Side-chain changes in a minibinder against a Salinivibrio solute-binding protein

The starting design was a helical minibinder of 66 residues, modelled against a Salinivibrio protein containing a solute-binding protein family 3/N-terminal domain. All structures and changes in binding described here were computed rather than measured.

Target sequence: MLWLLGITFSVSATEMTVAYRVHTDDSWQATQAIITQAMARVDPEIELQWIAMPLKRAEISLNKGIIDADTARTQFAYQHSDVVTYPSAPLFRVDYYLYGRTHVLSPQDYSQVVGLFGDQFAQKIAQKYQWNMLWARSESAALSMLQNERAQAMVGPGMFDDELGGEALSLIRQSEKPIASVSLFMVFHQRHAALAKRIGAVLESMNDSGTTAAILAKHGL

Starting binder sequence: MKIDELELEYLKQFIIMNIAGKPYAEELTKKIKKMTIEQMEKLYKKYDLDDATNDELVEILLKFFQ

Co-folded model of the target and the binder:
């Protein structure tokens, strides 16, 4: 009889599954800090459950509704999806570079370039310069293809997250200037459209107040 | 290699993206879309697809589907 009175009331926080790329550098830590602070301002009872996965795996998972959100994606990542929604404000901007083995040529001088599979902005850059693309499943595989001369150059953001400081990374050259820049967003499944709208307002406020810049600077960005 | 349904879809898209625009790509894409987990595991066990160029990948797939 007192068994029913002995039931401890447990309050579960709302959990949201959020995809991220496997990172070992400060850029990912800064991204997590920005998102965590924005979410806490919107609804501190939401607990973020971070799930590491490659770009394309995250895209497939979000479009199927298996996860709640993806992070640090361009507006091009889900441009053909009917089931996602973007907050109105980005997390921050990122620069894209070319990488060569001993030197970097002008973008127009390459024909075969490697990029990360699932990077739709890299695909857009490749269309502009009419490159033949090799798509690698990881940053490490892309660097290996460059180092082993399977590609003439690699294209990607200024931060590499897989196995940073490896021998292959120390032997390549980054272009002197970025070749393009793009905003990075959270992306939500459409079932979270109301939350995405509120997060957009908070991210805009964080950008306008300098909070985002302070978080980035704390992580050397 | 352990493959579930999400990984199967991912690998199909990876292969299709890398052969796009090459000779036989349309025919091969139809066959790749129909692959089962077991067939994909067999393909990856037999060949190193992750280090293949686009032309090498087409050749591998033509052999695999013979």
């Amino acid at each position: 009889m007192l068994w029913l009175l002995g039931i401890t009331f447990s309050v579960s926080a709302t959990e949201m599954t959020v995809a991220y790329r496997v990172h070992t550098d400060d850029s990912w830590q800064a991204t997590q800090a920005i998102i965590t602070q924005a979410m806490a301002r919107v609804d501190p009872e939401i607990e973020l459950q971070w799930i590491a996965m490659p770009l394309k795996r995250a895209e497939i998972s979000l479009n199927k509704g298996i996860i709640d959100a993806d992070t640090a994606r361009t507006q091009f990542a889900y441009q053909h999806s009917d089931v996602v929604t973007y907050p109105s404000a980005p997390l921050f901007r990122v620069d894209y570079y070319l990488y060569g083995r001993t030197h970097v040529l002008s973008p127009q001088d390459y024909s075969q370039v490697v990029g990360l599979f699932g990077d739709q902005f890299a695909q857009k850059i490749a269309q502009k310069y009419q490159w033949n693309m090799l798509w690698a499943r990881s940053e490490s595989a892309a660097l290996s293809m460059l180092q082993n001369e399977r590609a003439q150059a690699m294209v990607g953001p200024g931060m590499f997250d897989d196995e940073l400081g490896g021998e292959a990374l120390s032997l390549i050259r980054q272009s002197e200037k970025p070749i393009a820049s793009v905003s990075l967003f959270m992306v939500f499944h459409q079932r979270h459209a109301a939350l995405a709208k509120r997060i957009g307002a908070v991210l805009e406020s964080m950008n306008d107040s300098g909070t985002t810049a302070a978080i980035l600077a704390k992580h050397g960005l | 290699m352990k493959i579930d349904e999400l990984e199967l879809e991912y690998l199909k898209q990876f292969i299709i993206m890398n052969i796009a625009g090459k000779p036989y790509a349309e025919e091969l894409t139809k066959k790749i879309k129909k692959m089962t987990i077991e067939q994909m595991e067999k393909l990856y066990k037999k060949y190193d697809l992750d280090d293949a160029t686009n032309d090498e990948l087409v050749e591998i797939l033509l052999k695999f589907f013979q």

The binder lay against the target mainly through its first helix. At one end, L6 and E9 met the target helix bearing I60 and K64. Further along, Y10, F14 and M17 gathered around target F117, and N18 hydrogen-bonded to the backbone of target W135. A loop and the start of the binder's fourth helix formed a second patch, where D50 and E56 paired with target R137 and R150, respectively. Each round altered the best design so far, termed the template, and was judged against it.

Round 1. The change E9->W/E56->W replaced two glutamates. E9 had rested on target I60 and formed a salt bridge with K64, while E56 had paired with target R150. Its effect was to reduce predicted binding sharply. The variant could not be placed reliably on the target. Trading two charge pairs for bulky rings was a plausible cause, although the share of each was unknown.

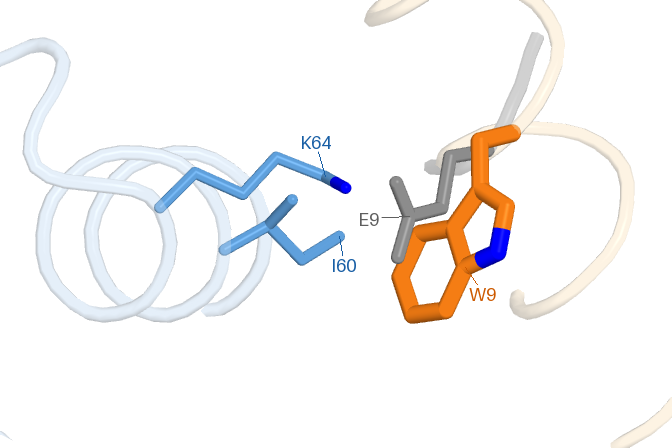
E9->W beside target I60 and K64, with the old side chain in gray, the new one in orange and target residues in blue. The close-ups each come from a single predicted structure, whose polar contacts are dashed; a bond that most other predictions lack is treated as absent in the text.

Round 2. In F14->D/D51->W, the binder gave up a ring that lay against target F117, A136 and R137, and a loop aspartate whose backbone hydrogen bond involved target R150. The modelled interface became far weaker, and no dependable binding arrangement emerged. A carboxylate was probably a poor substitute for the ring's nonpolar packing, but the tryptophan may also have contributed.

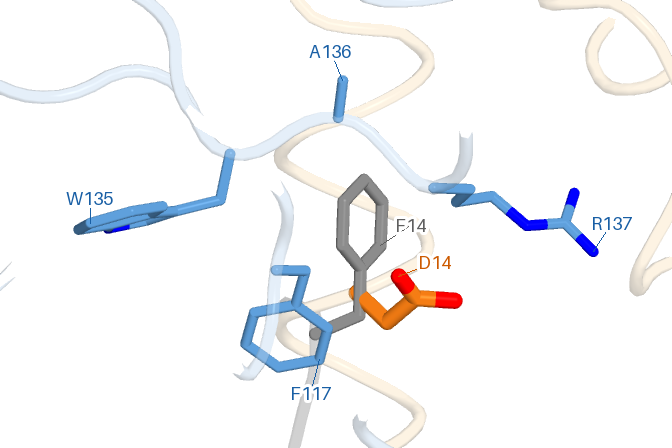
F14->D with target F117, W135, A136 and R137.

Round 3. The pair L6->D/E9->P altered the first helix, where L6 had packed against target R57, I60, K64 and I66, and E9 had shared I60 and K64. Compared with the template, this binder showed a large loss of predicted affinity. Its position on the target was uncertain. Aspartate offers little nonpolar surface and proline tends to disrupt helices, so either could have been responsible.

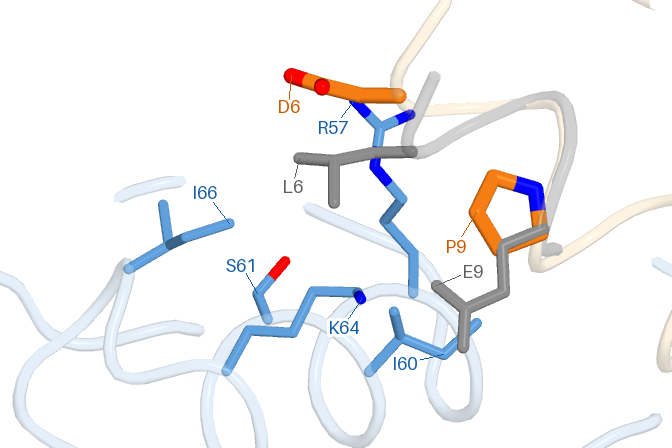
L6->D/E9->P laid onto the template's pose, near target R57, I60, K64 and I66.

Round 4. The change L6->K/M17->G replaced the same leucine together with a methionine that touched target F117, Q123 and W135. Computed affinity went down steeply, and the new contacts could not be assigned with confidence. Lysine may have been repelled by target R57 and K64, while glycine removed a side chain and could have loosened the helix.

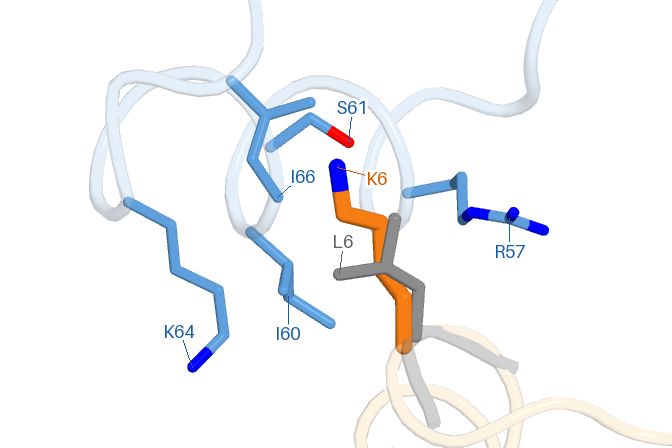
L6->K superimposed on the template's pose, near target R57, I60, K64 and I66.

Round 5. Made alone, L6->F put an aromatic ring in place of the leucine lying against target I60 and its neighbours. The change greatly decreased the binder's predicted affinity and left it without a well-defined pose. Because phenylalanine is also hydrophobic, the result suggested that this site depended on the size and branched shape of leucine as well as its nonpolar character.

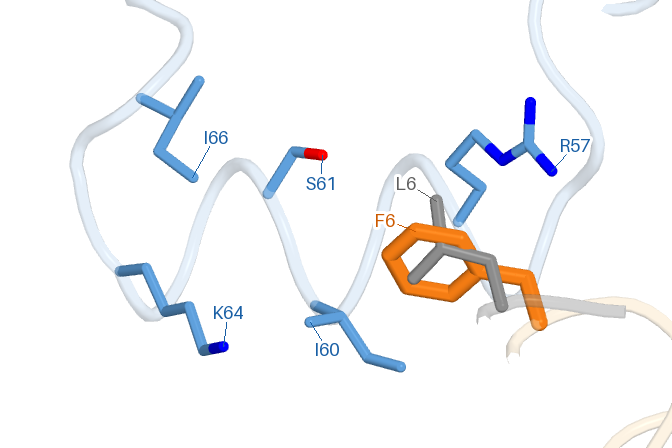
L6->F among target R57, I60, S61, K64 and I66.

Round 6. The single change D51->H concerned the loop residue joined to target R150 by a backbone hydrogen bond. It boosted predicted binding, and the variant became the template. H51 kept that bond and added packing against target A141. The imidazole ring probably covered a small nonpolar surface that the shorter, charged aspartate had left unused.

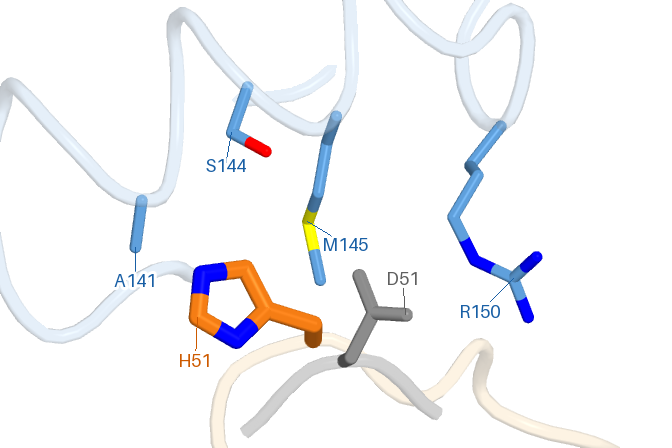
D51->H with target A141, S144, M145 and R150.

Round 7. In E7->N/Q13->N, two side chains were shortened. E7 had formed salt bridges with target R57 and R137, and Q13 had hydrogen-bonded to target K56 and touched I60. The interface was predicted to become much weaker. N7 made only a hydrogen bond to target R57, and N13 rested on target K56 without one. Loss of the negative charge near two arginines was a likely factor, though it was not tested separately.

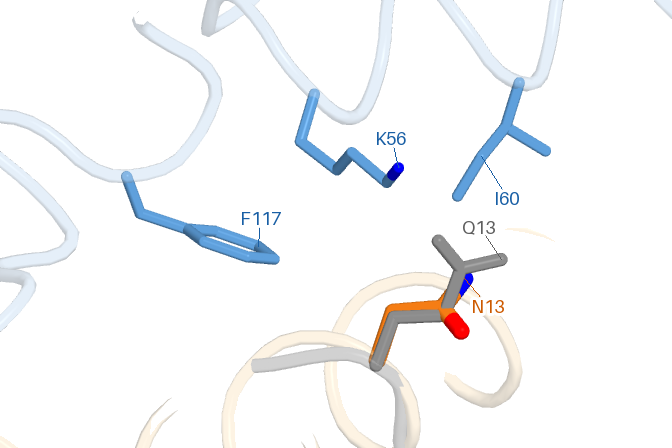
Q13->N beside target K56, I60 and F117.

Round 8. The pair L6->E/H51->N replaced the leucine on target R57, I60 and K64 and the histidine on target A141. Relative to the template, the variant showed a large drop in computed affinity. E6 touched only target I66, while N51 retained the backbone bond with target R150 but no longer reached A141. Reduced packing at either patch could have accounted for the decline.

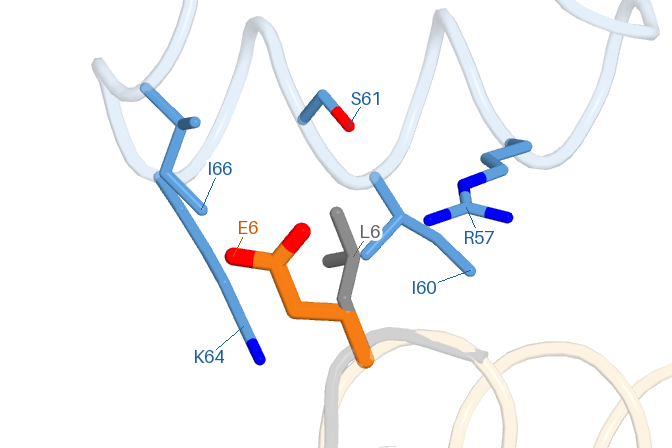
L6->E with target R57, I60, K64 and I66.

Round 9. The change Y10->W enlarged an aromatic residue that sat among target P54, K56, R57, F117 and R137. Predicted affinity fell markedly. W10 kept most of these neighbours but exchanged target P54 for I60. The larger ring may have fitted less comfortably, although so modest a shift in contacts did not fully explain the loss.

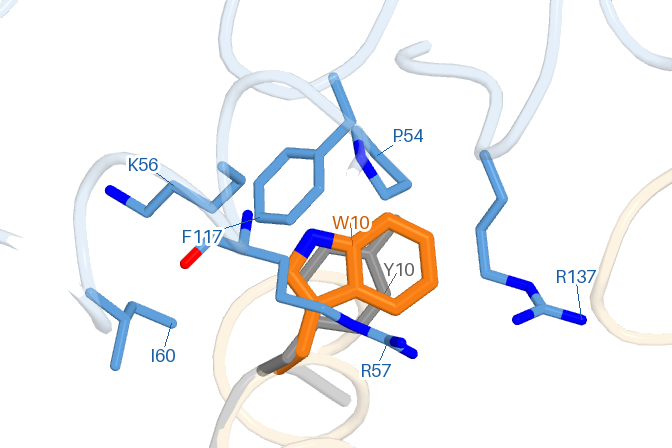
Y10->W among target P54, K56, R57, I60, F117 and R137.

Round 10. Both residues altered in T53->E/E56->W had faced target R150, T53 through packing and E56 through a salt bridge. The change strongly decreased modelled affinity. E53 packed against that arginine and formed its own salt bridge, but W56 found no lasting partner. Binder L6 also lost target I60, and binder H51 lost target A141. The relocated charge apparently could not compensate for a wider disturbance in how the binder sat.

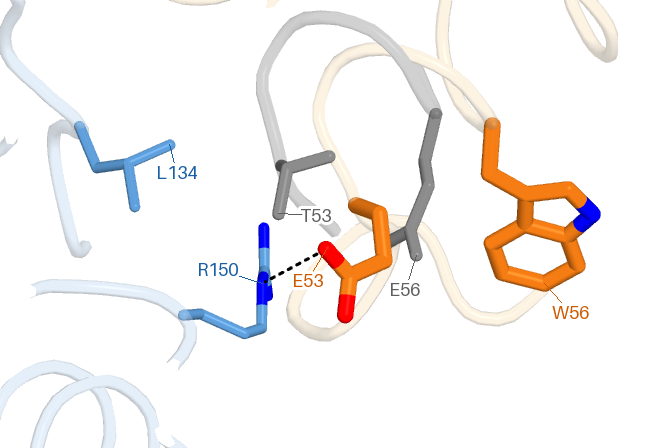
T53->E/E56->W near target L134 and R150.

Round 11. The pair Y44->F/K45->S lay in the third helix, where Y44 only grazed target R137 and K45 made no persistent contact with the target. Its effect was to improve predicted binding, and both changes were carried forward. F44 still only brushed the arginine, and S45 remained out of contact, so the interface offered no clear explanation. Removing a positive charge might have helped at this basic site, but neither change was isolated.

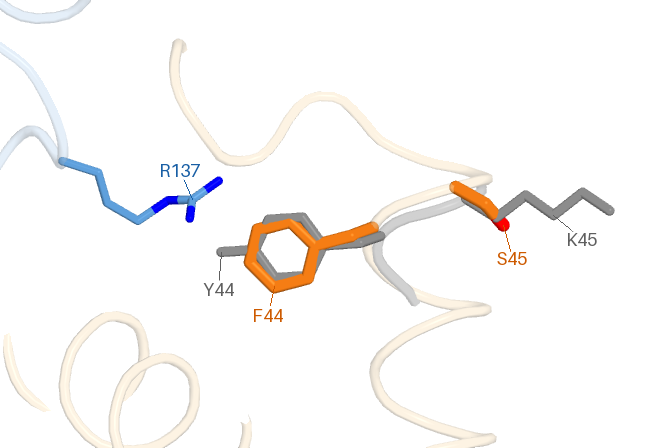
Y44->F/K45->S with target R137.

Round 12. In L11->W, a leucine lying against target R137 was exchanged for a much larger residue. The computed interface became far weaker. W11 still touched the arginine, but in the second patch binder N54 lost a hydrogen bond to target Q112. The added bulk may have shifted the binder enough to affect that separate contact.

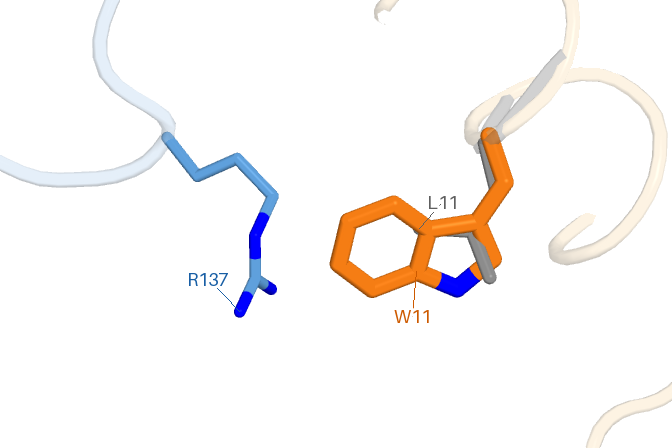
L11->W beside target R137.

Round 13. The change L6->F/E7->D replaced the leucine on target R57, I60, K64 and I66 and shortened the glutamate paired with R57. Against the template, the binder showed a severe loss of predicted affinity. D7 preserved the salt bridge. F6 touched target R57, I60 and S61 but not K64 or I66, and binder E9 lost both its packing on target I60 and its bridge to K64. Together with round 5, this pointed to the phenylalanine as the likelier cause.

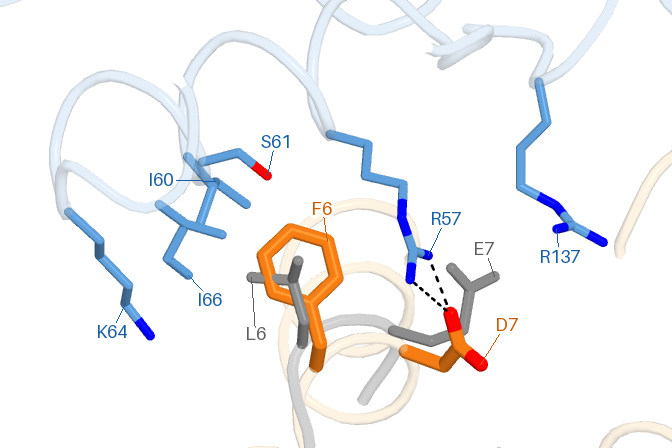
L6->F/E7->D with target R57, I60, S61, K64, I66 and R137.

Round 14. In E7->D/Q66->N, the same shortening opposite target R57 was combined with a change at the binder's last residue, which had no stable target contact. Predicted affinity went up, and this variant became the template. D7 kept the salt bridge, N66 stayed free of the target, and binder Q13 lost its hydrogen bond to target K56. These contacts did not explain the gain, and neither change could be credited alone. The result nevertheless supported the view that aspartate had not been the main problem in round 13.

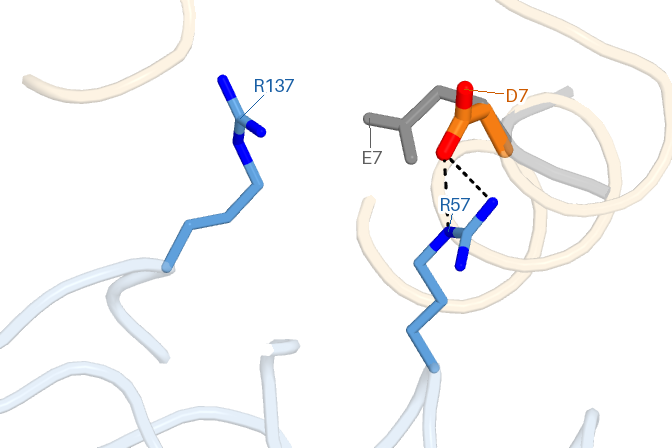
E7->D near target R57 and R137.

Round 15. The single change F14->E put an acid in place of the ring that rested on target F117 and R137. It drastically decreased the binder's expected affinity, and no reliable pose was obtained. As with aspartate in round 2, the nearby arginine did not appear to make an acid acceptable, probably because this position needed nonpolar packing.

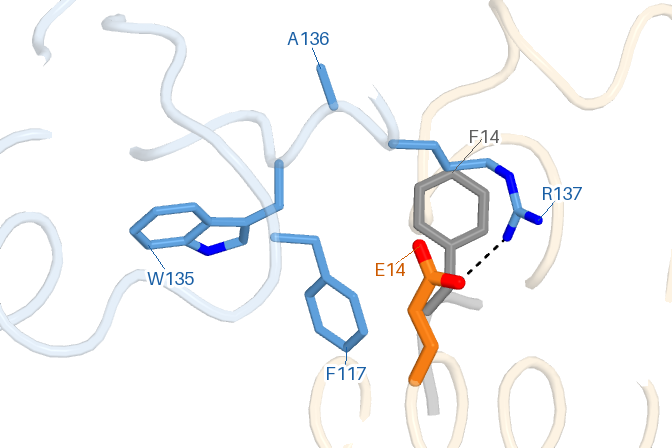
F14->E among target F117, W135, A136 and R137.

Round 16. The pair Y10->E/M17->A replaced the tyrosine contacting target P54, K56, R57, F117 and R137, and the methionine on target F117 and W135. It left predicted binding about as it was, and the template was retained. E10 touched only target K56, A17 kept target F117, and binder Q13 regained its hydrogen bond to target K56. That bond, with an extra negative charge near basic residues, may have offset the lost packing.

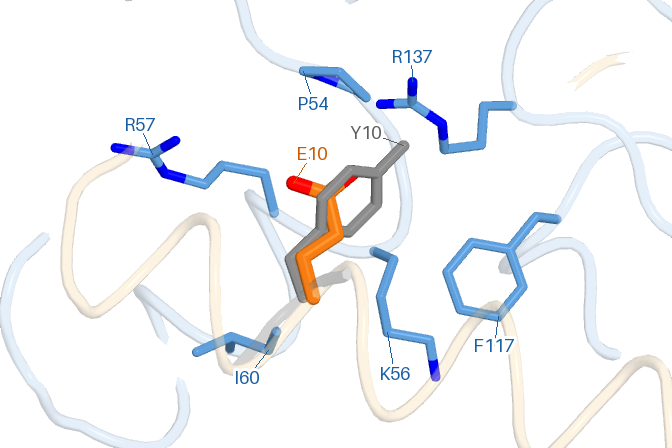
Y10->E with target P54, K56, R57, F117 and R137.

The best design overall was the template established in round 14. It carried E7->D/Y44->F/K45->S/D51->H/Q66->N, had a confidently modelled interface, and was predicted to bind far better than the starting design.

Final binder sequence: MKIDELDLEYLKQFIIMNIAGKPYAEELTKKIKKMTIEQMEKLFSKYDLDHATNDELVEILLKFFN

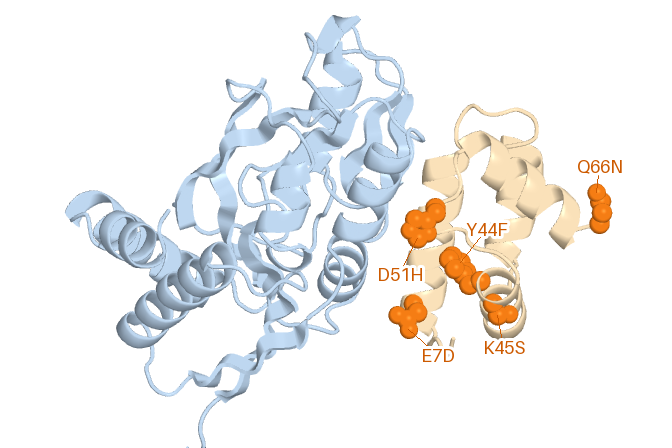
The final complex, with the target in pale blue, the binder in pale orange and side chains that differ from the start as orange spheres.

Taken together, the predictions favored a binder that combined closely fitted nonpolar side chains with acids facing the target's basic residues. On the first helix, the clearest preferences were leucine at position 6, against target R57 and I60, and phenylalanine at position 14, against target F117 and R137. Leucine was preferred to tryptophan at position 11, and in the loop, histidine at position 51 improved on aspartate while reaching target A141. Binder Y10 and M17 also packed at the interface, but could be replaced together by glutamate and alanine at little predicted cost.

Around these residues, the favored design paired binder D4 and D7 with target R57, E9 with target K64, D50 with target R137, and E56 with target R150. Binder N18 and N54 hydrogen-bonded to the target backbone at W135 and M133, although the individual worth of these polar contacts was not established. The predictions argued against an aromatic ring at position 6, tryptophan at position 10 or 11, and an acid at position 14. On the weaker evidence of paired changes, they also disfavored a charge at position 6, proline or glycine within the first helix, and removal of the acids at positions 7, 9 and 56.